# Designing a minibinder for a DUF1292 domain-containing protein

The target is a bacterial DUF1292 domain-containing protein, possibly just one domain of it. The binder has 64 residues. All structures and binding outcomes here come from a model, and none has been measured.

Target sequence: MNSMRFRAKYVSASENGDYYQVTFENTDPAGDAADMDGPDSPYLLIQRQFEDPDGGRCYVETHDEGYIGHFRLRSIEFSPSRLLLEIARDRNNRIEVIFDIGQSEFEEVERVIDIISGRSSPDDGHAL

Starting binder: GIYIRYIYRNFKGSTLKLEIEESDDYYQRIYIRKKKNGLRVVIFTYDKDGEEVDKEIIEIKILQ

Backbone model:
Amino acid sequence: MNSMRFRAKYVSASENGDYYQVTFENTDPAGDAADMDGPDSPYLLIQRQFEDPDGGRCYVETHDEGYIGHFRLRSIEFSPSRLLLEIARDRNNRIEVIFDIGQSEFEEVERVIDIISGRSSPDDGHAL
Amino acid sequence: GIYIRYIYRNFKGSTLKLEIEESDDYYQRIYIRKKKNGLRVVIFTYDKDGEEVDKEIIEIKILQ
């Protein structure tokens, strides 16, 4: 059963040093979108860092304060039209995001999601 | 004593991370998201064993 579900207009991934992040949001970070003036627009931000030991936990932030925290990710499924995330807690633990992104954007974001989820290491492009 | 370490990370999606080490007993992690008319500041406080002992969420509005 999904605990949170929303549509995202903007999907992006970024990395900076040992930090990896994906965002699913409805407000253009550059301030170009006209939909910024209402209540907090729905968003999901997932950040993982490899600088300090943290038990494999990710920082998770959404518009709903009840989902903000550091969690291990039990599962994450990502396609060009959908993200389904289960965070490691007993209740209100599923987040579904719907979008529509092209194959090139999907592949770039998928690469970062694989690092965040532990399916790939940050150095996976440089096999031993 | 208080010792402060800043780890600045700037990302798409406007989330900035800072880490502040306040003493041997506690440290904090602070996440700042830029919003159109302000900031959301999320502050986590941890004990020496790395256990989260506090979370504070502050909405800062930029007034005219």
């Amino acid at each position: 059963m999904n605990s949170m579900r929303f549509r995202a207009k903007y999907v992006s991934a970024s990395e900076n040093g040992d930090y990896y992040q994906v965002t699913f949001e409805n407000t253009d970070p550059a301030g170009d979108a006209a939909d910024m003036d209402g209540p907090d627009s729905p968003y999901l931000l997932i950040q993982r860092q490899f600088e300090d030991p943290d038990g494999g936990r990710c920082y998770v932030e959404t518009h709903d304060e009840g989902y903000i925290g550091h969690f291990r990710l039990r599962s994450i499924e990502f396609s060009p039209s959908r993200l389904l995330l289960e965070i490691a807690r007993d209740r209100n633990n599923r987040i579904e995001v719907i979008f529509d992104i092209g194959q090139s954007e999907f592949e770039e974001v998928e690469r970062v999601i694989d690092i965040i989820s532990g399916r790939s290491s940050p150095d996976d492009g440089h096999a031993l | 004593g208080i010792y402060i370490r800043y780890i600045y990370r700037n990302f798409k999606g406007s989330t900035l991370k800072l880490e502040i080490e306040e003493s041997d007993d506690y440290y904090q992690r602070i996440y700042i998201r830029k919003k159109k008319n302000g900031l959301r500041v999320v502050i986590f406080t941890y004990d020496k064993d790395g256990e989260e002992v506090d979370k504070e969420i502050i909405e800062i509005k930029i007034l005219q």

The site lies mostly on the target's strands and loops. It offers aromatic rings (Tyr19, Tyr43, Tyr59, His70), polar amides (Asn16, Gln21, Gln47), nonpolar Ile68 and many acids, including Glu25, Glu51, Asp52 and Glu65. Each round alters the working design, the best binder so far.

## Round 1: Arg29Met, Arg40Phe

Binder Arg29 grazes target Gln49 and Asp52, while Arg40 pairs with target Asp40 and hydrogen-bonds to Tyr43 and the Thr62 backbone. What if both become nonpolar?

Prediction: The pair is strongly deleterious, leaving no reliable binding pose. Losing Arg40's polar network is a plausible cause.

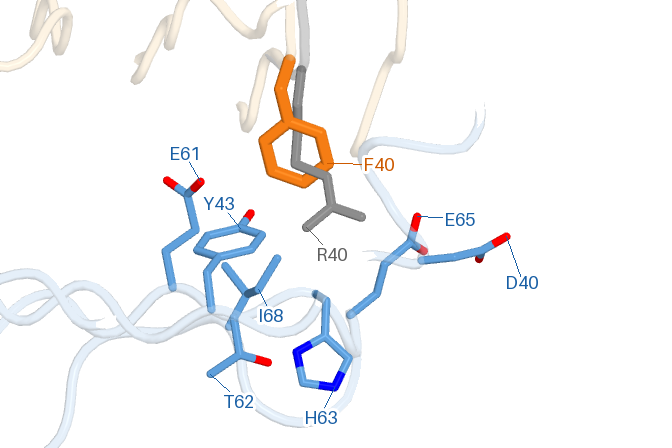
Arg40Phe near target Asp40, Tyr43 and Thr62, with the old side chain gray, the new one orange and target residues blue. In every panel, a dashed line is a polar contact in that particular model; a bond that most other predictions lack is treated as absent in the text.

## Round 2: Phe11Asn, Thr15Met, Tyr31Ser

Binder Phe11 lies against target Asn16, Tyr19 and Gln21, Thr15 against Leu45, and Tyr31 against Tyr59 and His70. What follows from replacing all three?

Prediction: The effect is neutral, and the starting design stays. The binder shifts: Asn11 bonds to the target backbone at Asp28 and Gly31, Met15 meets Tyr59, and Ser31 bonds to Glu61, perhaps offsetting the lost packing.

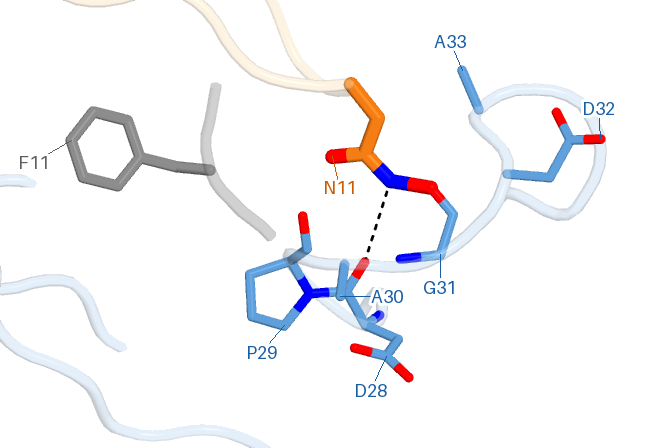
Phe11Asn beside target Asp28 and Gly31.

## Round 3: Phe11Pro, Lys12Glu, Lys17Ser, Gln28Leu

Besides Phe11's packing, binder Lys12 bonds through its backbone to target Gln21, and Lys17 bonds to Tyr19. Gln28 has no lasting contact. How do these replacements fare?

Prediction: They are harmless but are not kept. Pro11 and Leu28 make no lasting contact, Glu12 rests on target Pro29, and Ser17 bonds to Gln47. Binder Tyr8 reaches target Ser14 and Asn16, possibly standing in for Phe11.

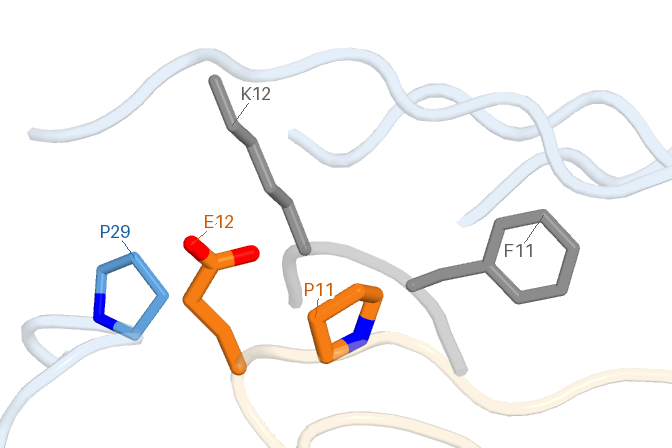
Lys12Glu and Phe11Pro with target Pro29.

## Round 4: Tyr6Ser, Tyr8Phe, Phe11Lys, Lys35Met

Binder Tyr6 and Tyr8 make no lasting contact, Phe11 covers target Asn16, Tyr19 and Gln21, and Lys35 pairs with target Asp40. What does rearranging the aromatics and removing that charge do?

Prediction: The set strengthens binding greatly and becomes the working design. Phe8 takes over Phe11's patch, and Lys11 only brushes target Ser14. Ser6 hydrogen-bonds to target Tyr19 and Glu51, and Met35 leans on Tyr43. The first strand probably fits more closely, though no single change can be credited.

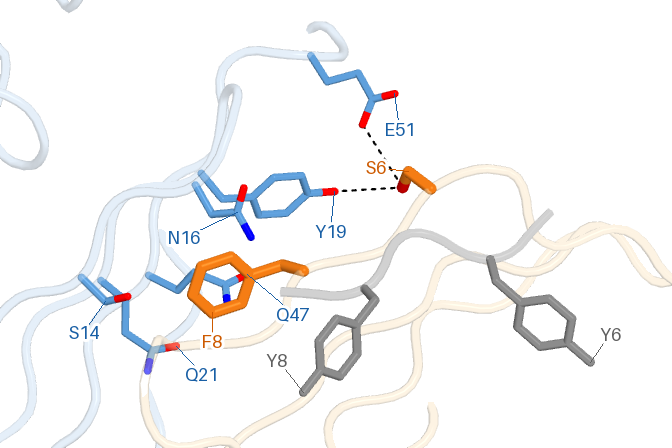
Tyr8Phe and Tyr6Ser near target Asn16, Tyr19, Gln21 and Glu51.

## Round 5: Ser6Pro, Phe8Tyr, Met35Lys, Ile57Tyr

Binder Ser6 bonds to target Tyr19 and Glu51, Phe8 covers the Tyr19 patch, Met35 touches Tyr43, and Ile57 touches Glu65. What happens when all four change?

Prediction: Binding weakens sharply, and the pose moves. Tyr8 still covers the patch and Tyr57 adds target Ile68, but Lys35 makes only glancing contacts and Pro6 none that last. Proline lacks serine's hydroxyl and suits strands poorly, which may explain the loss.

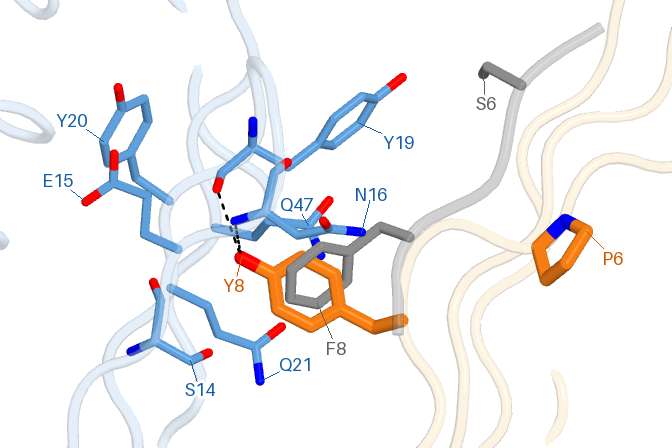
Phe8Tyr and Ser6Pro near target Ser14, Asn16 and Tyr19.

## Round 6: Asn10Asp, Lys17Ser, Asn37Asp

Binder Asn10 skims target Ser14 and Gln21, Lys17 bonds to Tyr19, and Asn37 has no lasting partner. What do two acids and a serine bring?

Prediction: They are beneficial and are carried forward. Ser17 hydrogen-bonds to target Gln47, while the aspartates add no contacts. Binder Ser6 now nestles against target Tyr19, perhaps using room the lysine vacates, although Lys17Ser also appears in the neutral round 3.

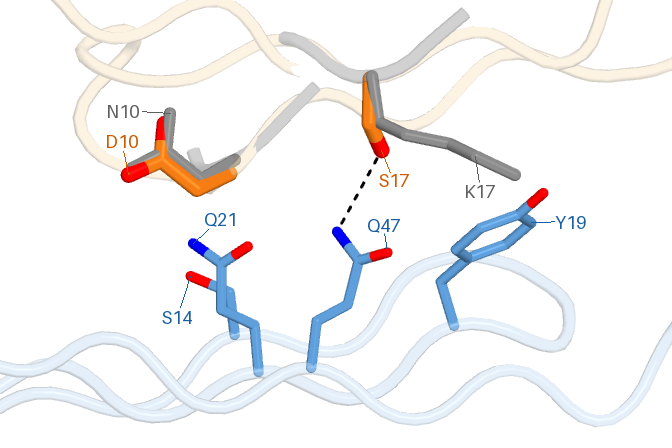
Lys17Ser and Asn10Asp near target Ser14, Tyr19, Gln21 and Gln47.

## Round 7: Arg40Lys, Phe44Val

Binder Arg40 bonds to target Tyr43 and the backbone of Thr62 and His63. Phe44 covers target Tyr59, Gly69 and His70. How do smaller relatives perform?

Prediction: They are very harmful. The binder shifts, Lys40 pairs with target Glu65, and Val44 merely grazes Ile68. Lysine probably cannot reproduce arginine's spread of hydrogen bonds, nor valine the ring's broad surface.

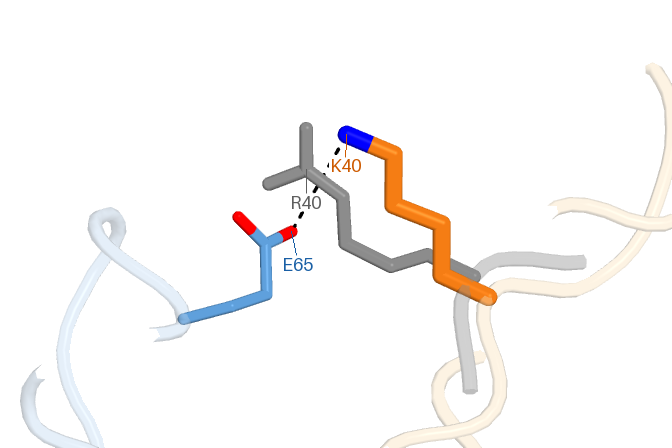
Arg40Lys with target Glu65.

## Round 8: Phe8Lys, Ile57Lys

Binder Phe8 sits on target Asn16, Tyr19 and Gln21, and Ile57 on Glu65. What do lysines do on this acidic target?

Prediction: They weaken binding substantially. Lys8 forms a salt bridge with target Asp18 and Lys57 with Glu65, but packing at position 8 shrinks and binder Ser6 loses its bonds. The new charge pairs seem a poor trade.

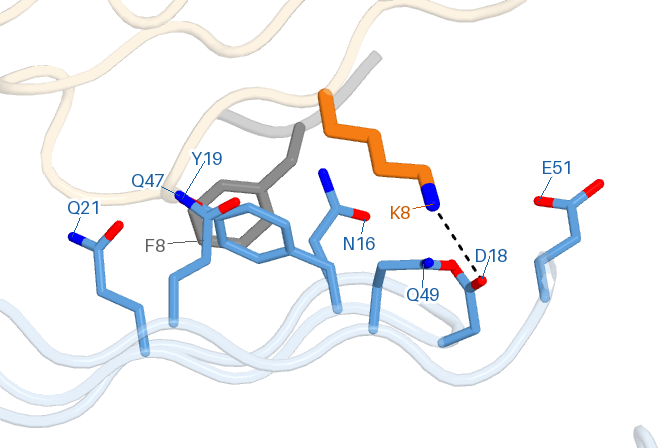
Phe8Lys near target Asp18 and Tyr19.

## Round 9: Arg33Ala, Lys55Arg

Binder Arg33 pairs with target Glu25 and rests on Tyr43, while Lys55 bonds to the Ile68 backbone. What if one shrinks and the other grows?

Prediction: The result is strongly deleterious. Arg55 keeps the backbone bond, but Ala33 reaches neither former partner, making it the likelier cause.

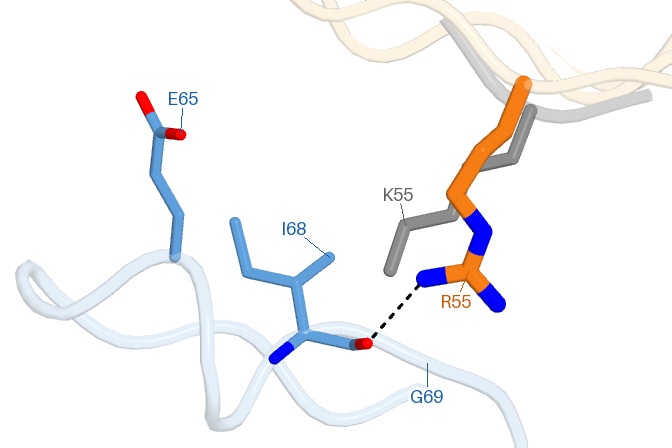
Lys55Arg near target Ile68.

## Round 10: Tyr31Ser, Phe44Tyr, Glu59Arg

Binder Tyr31 and Phe44 both press on target Tyr59 and His70, and binder Glu59 lies near the like-charged target Glu65. What comes of altering both rings and reversing the charge?

Prediction: Binding weakens greatly. Arg59 pairs with target Asp40, but Ser31 loses His70 and Tyr44 loses Tyr59. Disrupting this aromatic cluster may be responsible, though Ser31 is tolerated in round 2's shifted pose.

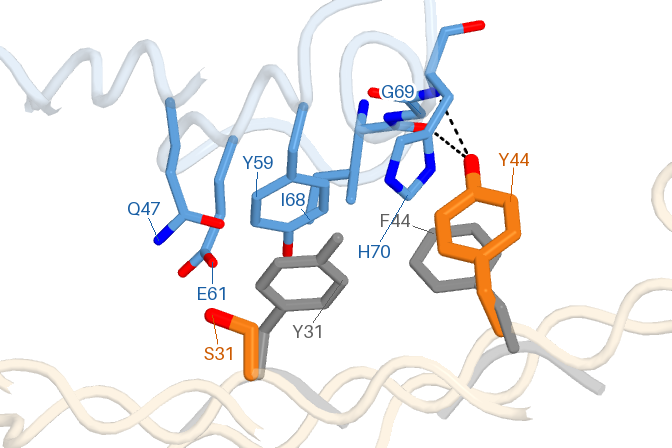
Phe44Tyr and Tyr31Ser near target Tyr59, Gly69 and His70.

## Round 11: Lys11Ser, Glu19Met, Tyr46Phe

Binder Lys11 bonds to target Ala13 and Ser14, Glu19 sits near the acidic Asp52, and Tyr46 bonds to His70. How do less polar replacements fare?

Prediction: They are neutral and are not adopted. Ser11 still bonds to target Ser14, Phe46 packs against His70, and Met19 makes little contact. Binder Arg29 gains a salt bridge to target Asp52, so gains and losses may cancel.

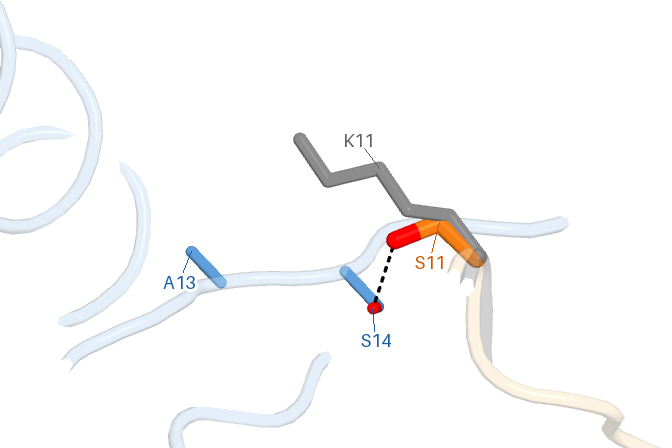
Lys11Ser beside target Ala13 and Ser14.

## Round 12: Lys12Tyr, Glu19Lys, Arg29Leu

Binder Lys12 touches target Pro29, Glu19 neighbors Asp52, and Arg29 pairs with Asp54. What does redistributing these charges do?

Prediction: It is highly harmful. All three new side chains only skim the target, and binder Ser6 loses its hydrogen bonds. Removing Arg29's salt bridge may contribute.

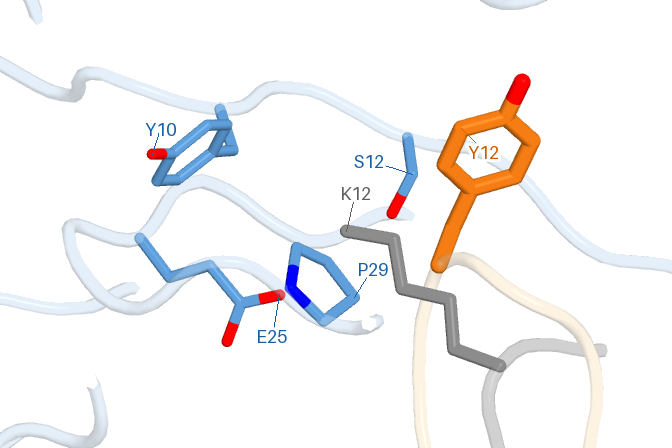
Lys12Tyr near target Ser12, Glu25 and Pro29.

## Round 13: Arg9Lys, Arg29Val, Tyr31Leu, Arg40Tyr

Binder Arg9 grazes target Asn16, Arg29 pairs with Asp54, Tyr31 holds Tyr59 and His70, and Arg40 bonds to Tyr43, Thr62 and His63. What if all are replaced?

Prediction: The combination is severely deleterious, with no dependable pose. As in round 1, Arg29 and Arg40 disappear together, suggesting that at least one anchors the binder.

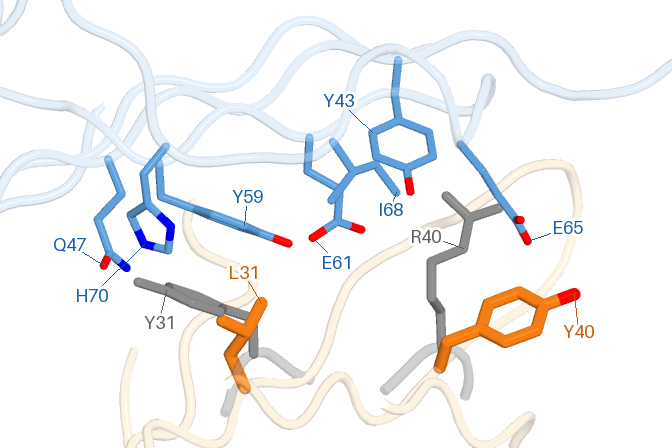
Tyr31Leu and Arg40Tyr, overlaid on the earlier pose, near target Tyr43, Tyr59 and His70.

## Round 14: Lys12Tyr, Ser23Asn, Arg33Met

Binder Lys12 touches target Pro29, Ser23 has no lasting contact, and Arg33 engages Glu25 and Tyr43. How do uncharged substitutes perform?

Prediction: They weaken binding markedly. Tyr12 keeps target Pro29, Asn23 stays free, and Met33 keeps Tyr43 but loses Glu25. Together with round 9, this suggests that position 33 needs its charge.

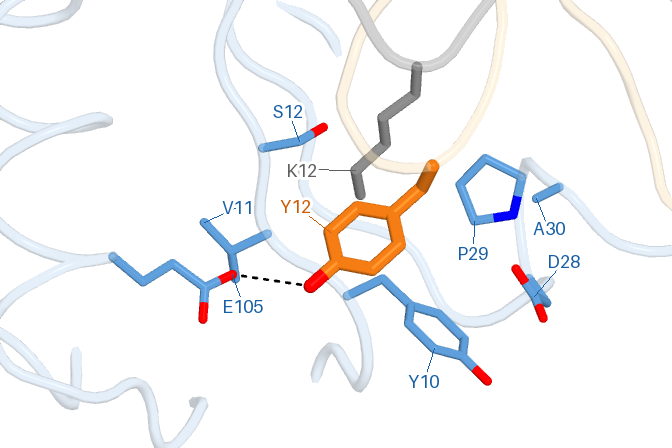
Lys12Tyr beside target Pro29.

## Round 15: Ser17Thr, Glu19Lys

Binder Ser17 bonds to target Gln47, and Glu19 faces the like-charged Asp52. What do an added methyl group and a charge reversal bring?

Prediction: The pair is helpful and enters the working design. Thr17 keeps the bond, while Lys19 forms salt bridges with target Glu51 and Asp52. Replacing repulsion with attraction is the likely benefit. It seems to depend on context, since Lys19 makes little contact in round 12, where Arg29 is absent.

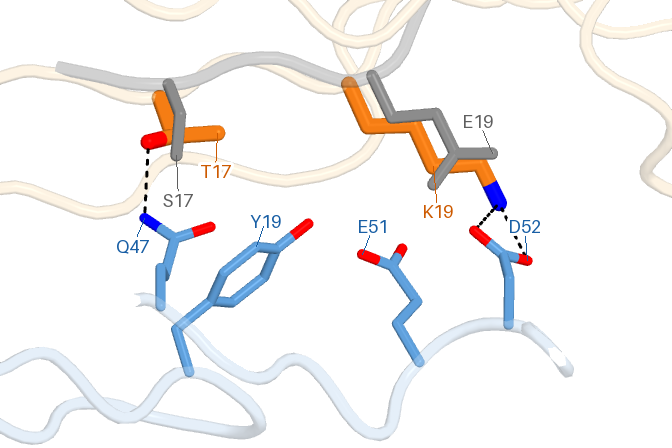
Glu19Lys and Ser17Thr near target Gln47, Glu51 and Asp52.

## Round 16: Arg5Gln, Phe8Leu, Phe44Ser

Binder Arg5 brushes target Glu51, Phe8 spans Ser14 to Asn16 plus Tyr19 and Gln21, and Phe44 covers Tyr59, Gly69 and His70. What happens without these side chains?

Prediction: The changes are strongly harmful. Gln5 remains peripheral and Leu8 keeps most of its patch, but Ser44 scarcely reaches target His70. The lost ring at position 44 is the leading suspect.

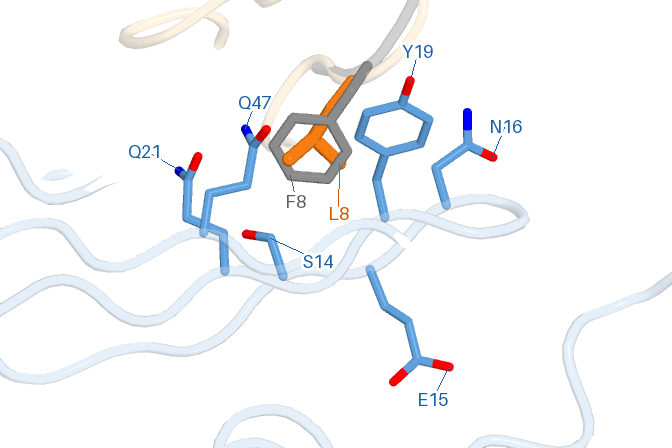
Phe8Leu among target Glu15, Asn16, Tyr19 and Gln21.

## Round 17: Asp10Pro, Arg29Leu, Met35Glu

Binder Asp10 skims target Ser14 and Gln21, and Met35 touches Pro39. Arg29 now bonds to target Tyr19 and pairs with Glu51 and Asp52. How do these replacements fare?

Prediction: Binding weakens considerably. Pro10 and Glu35 make only light contact, and Leu29 just grazes target His70. Losing the arginine's network probably costs the most.

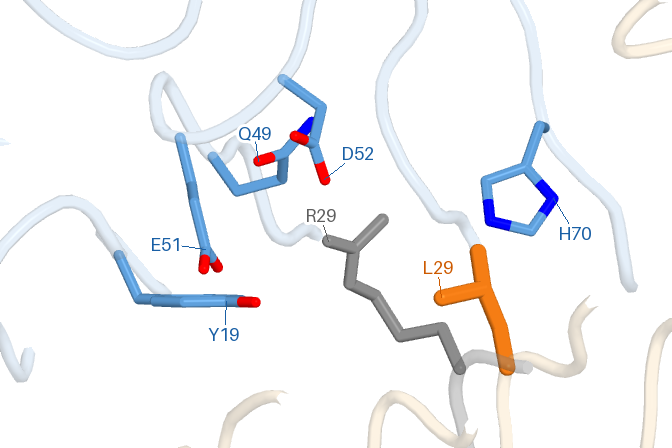
Arg29Leu near target Tyr19, Glu51, Asp52 and His70.

## Round 18: Arg5Lys, Thr17Ser, Arg29Leu

Binder Arg5 brushes target Glu51, Thr17 bonds to Gln47, and Arg29 engages Tyr19, Glu51 and Asp52. What if two conservative changes accompany the leucine?

Prediction: The set is deleterious, though less so than round 17. Ser17 keeps its bond and Leu29 again makes little contact. Lys5 pairs with target Asp52, perhaps partly compensating.

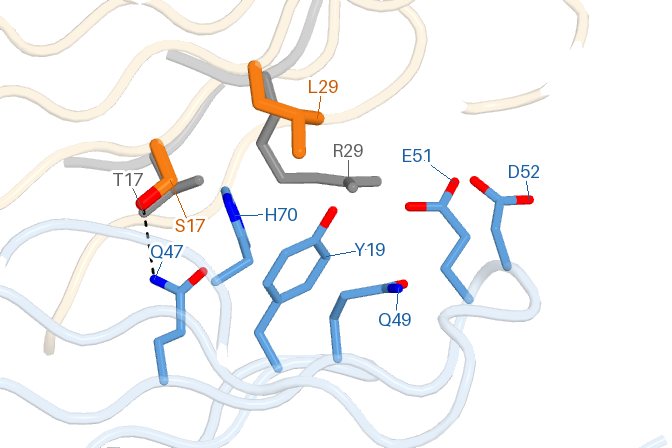
Arg29Leu and Thr17Ser near target Tyr19, Gln47, Glu51 and Asp52.

## The final design

The best design comes from round 15 and carries the changes from rounds 4, 6 and 15. It is predicted to bind far better than the start, with a confidently modelled interface.

Final binder: GIYIRSIFRDKKGSTLTLKIEESDDYYQRIYIRKMKDGLRVVIFTYDKDGEEVDKEIIEIKILQ

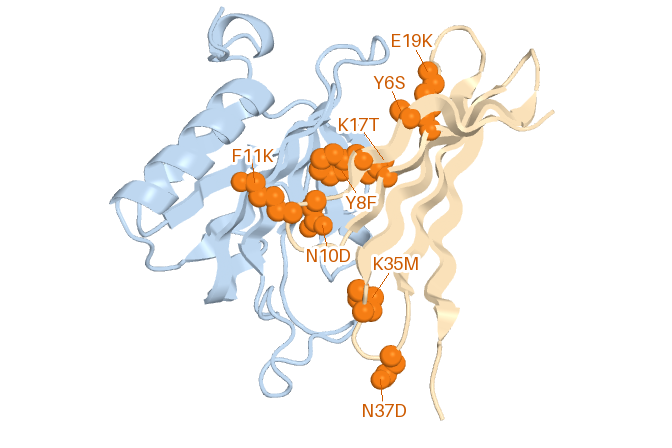
The final complex, with the target pale blue, the binder pale orange and side chains that differ from the start as orange spheres.

## What does this target want from a binder?

The predictions favor two areas of aromatic packing. Binder Phe8 covers the patch around target Asn16, Tyr19 and Gln21, while Phe44 and Tyr31 cover target Tyr59 and His70. Small hydroxyl side chains suit binder position 6, facing target Tyr19 and Glu51, and position 17, facing target Gln47.

They also favor well-placed positive charges: binder Lys19 and Arg29 at target Glu51 and Asp52, and binder Arg33 at target Glu25. Binder position 40 appears to need arginine itself, for its hydrogen bonds to target Tyr43 and the Thr62 and His63 backbone. Binder position 11 accepts varied side chains.

The predictions argue against removing the arginines at 29, 33 and 40, shrinking Phe44, placing proline at 6, or trading Phe8's packing for a salt bridge. Because every round combines changes, each of these preferences remains an inference.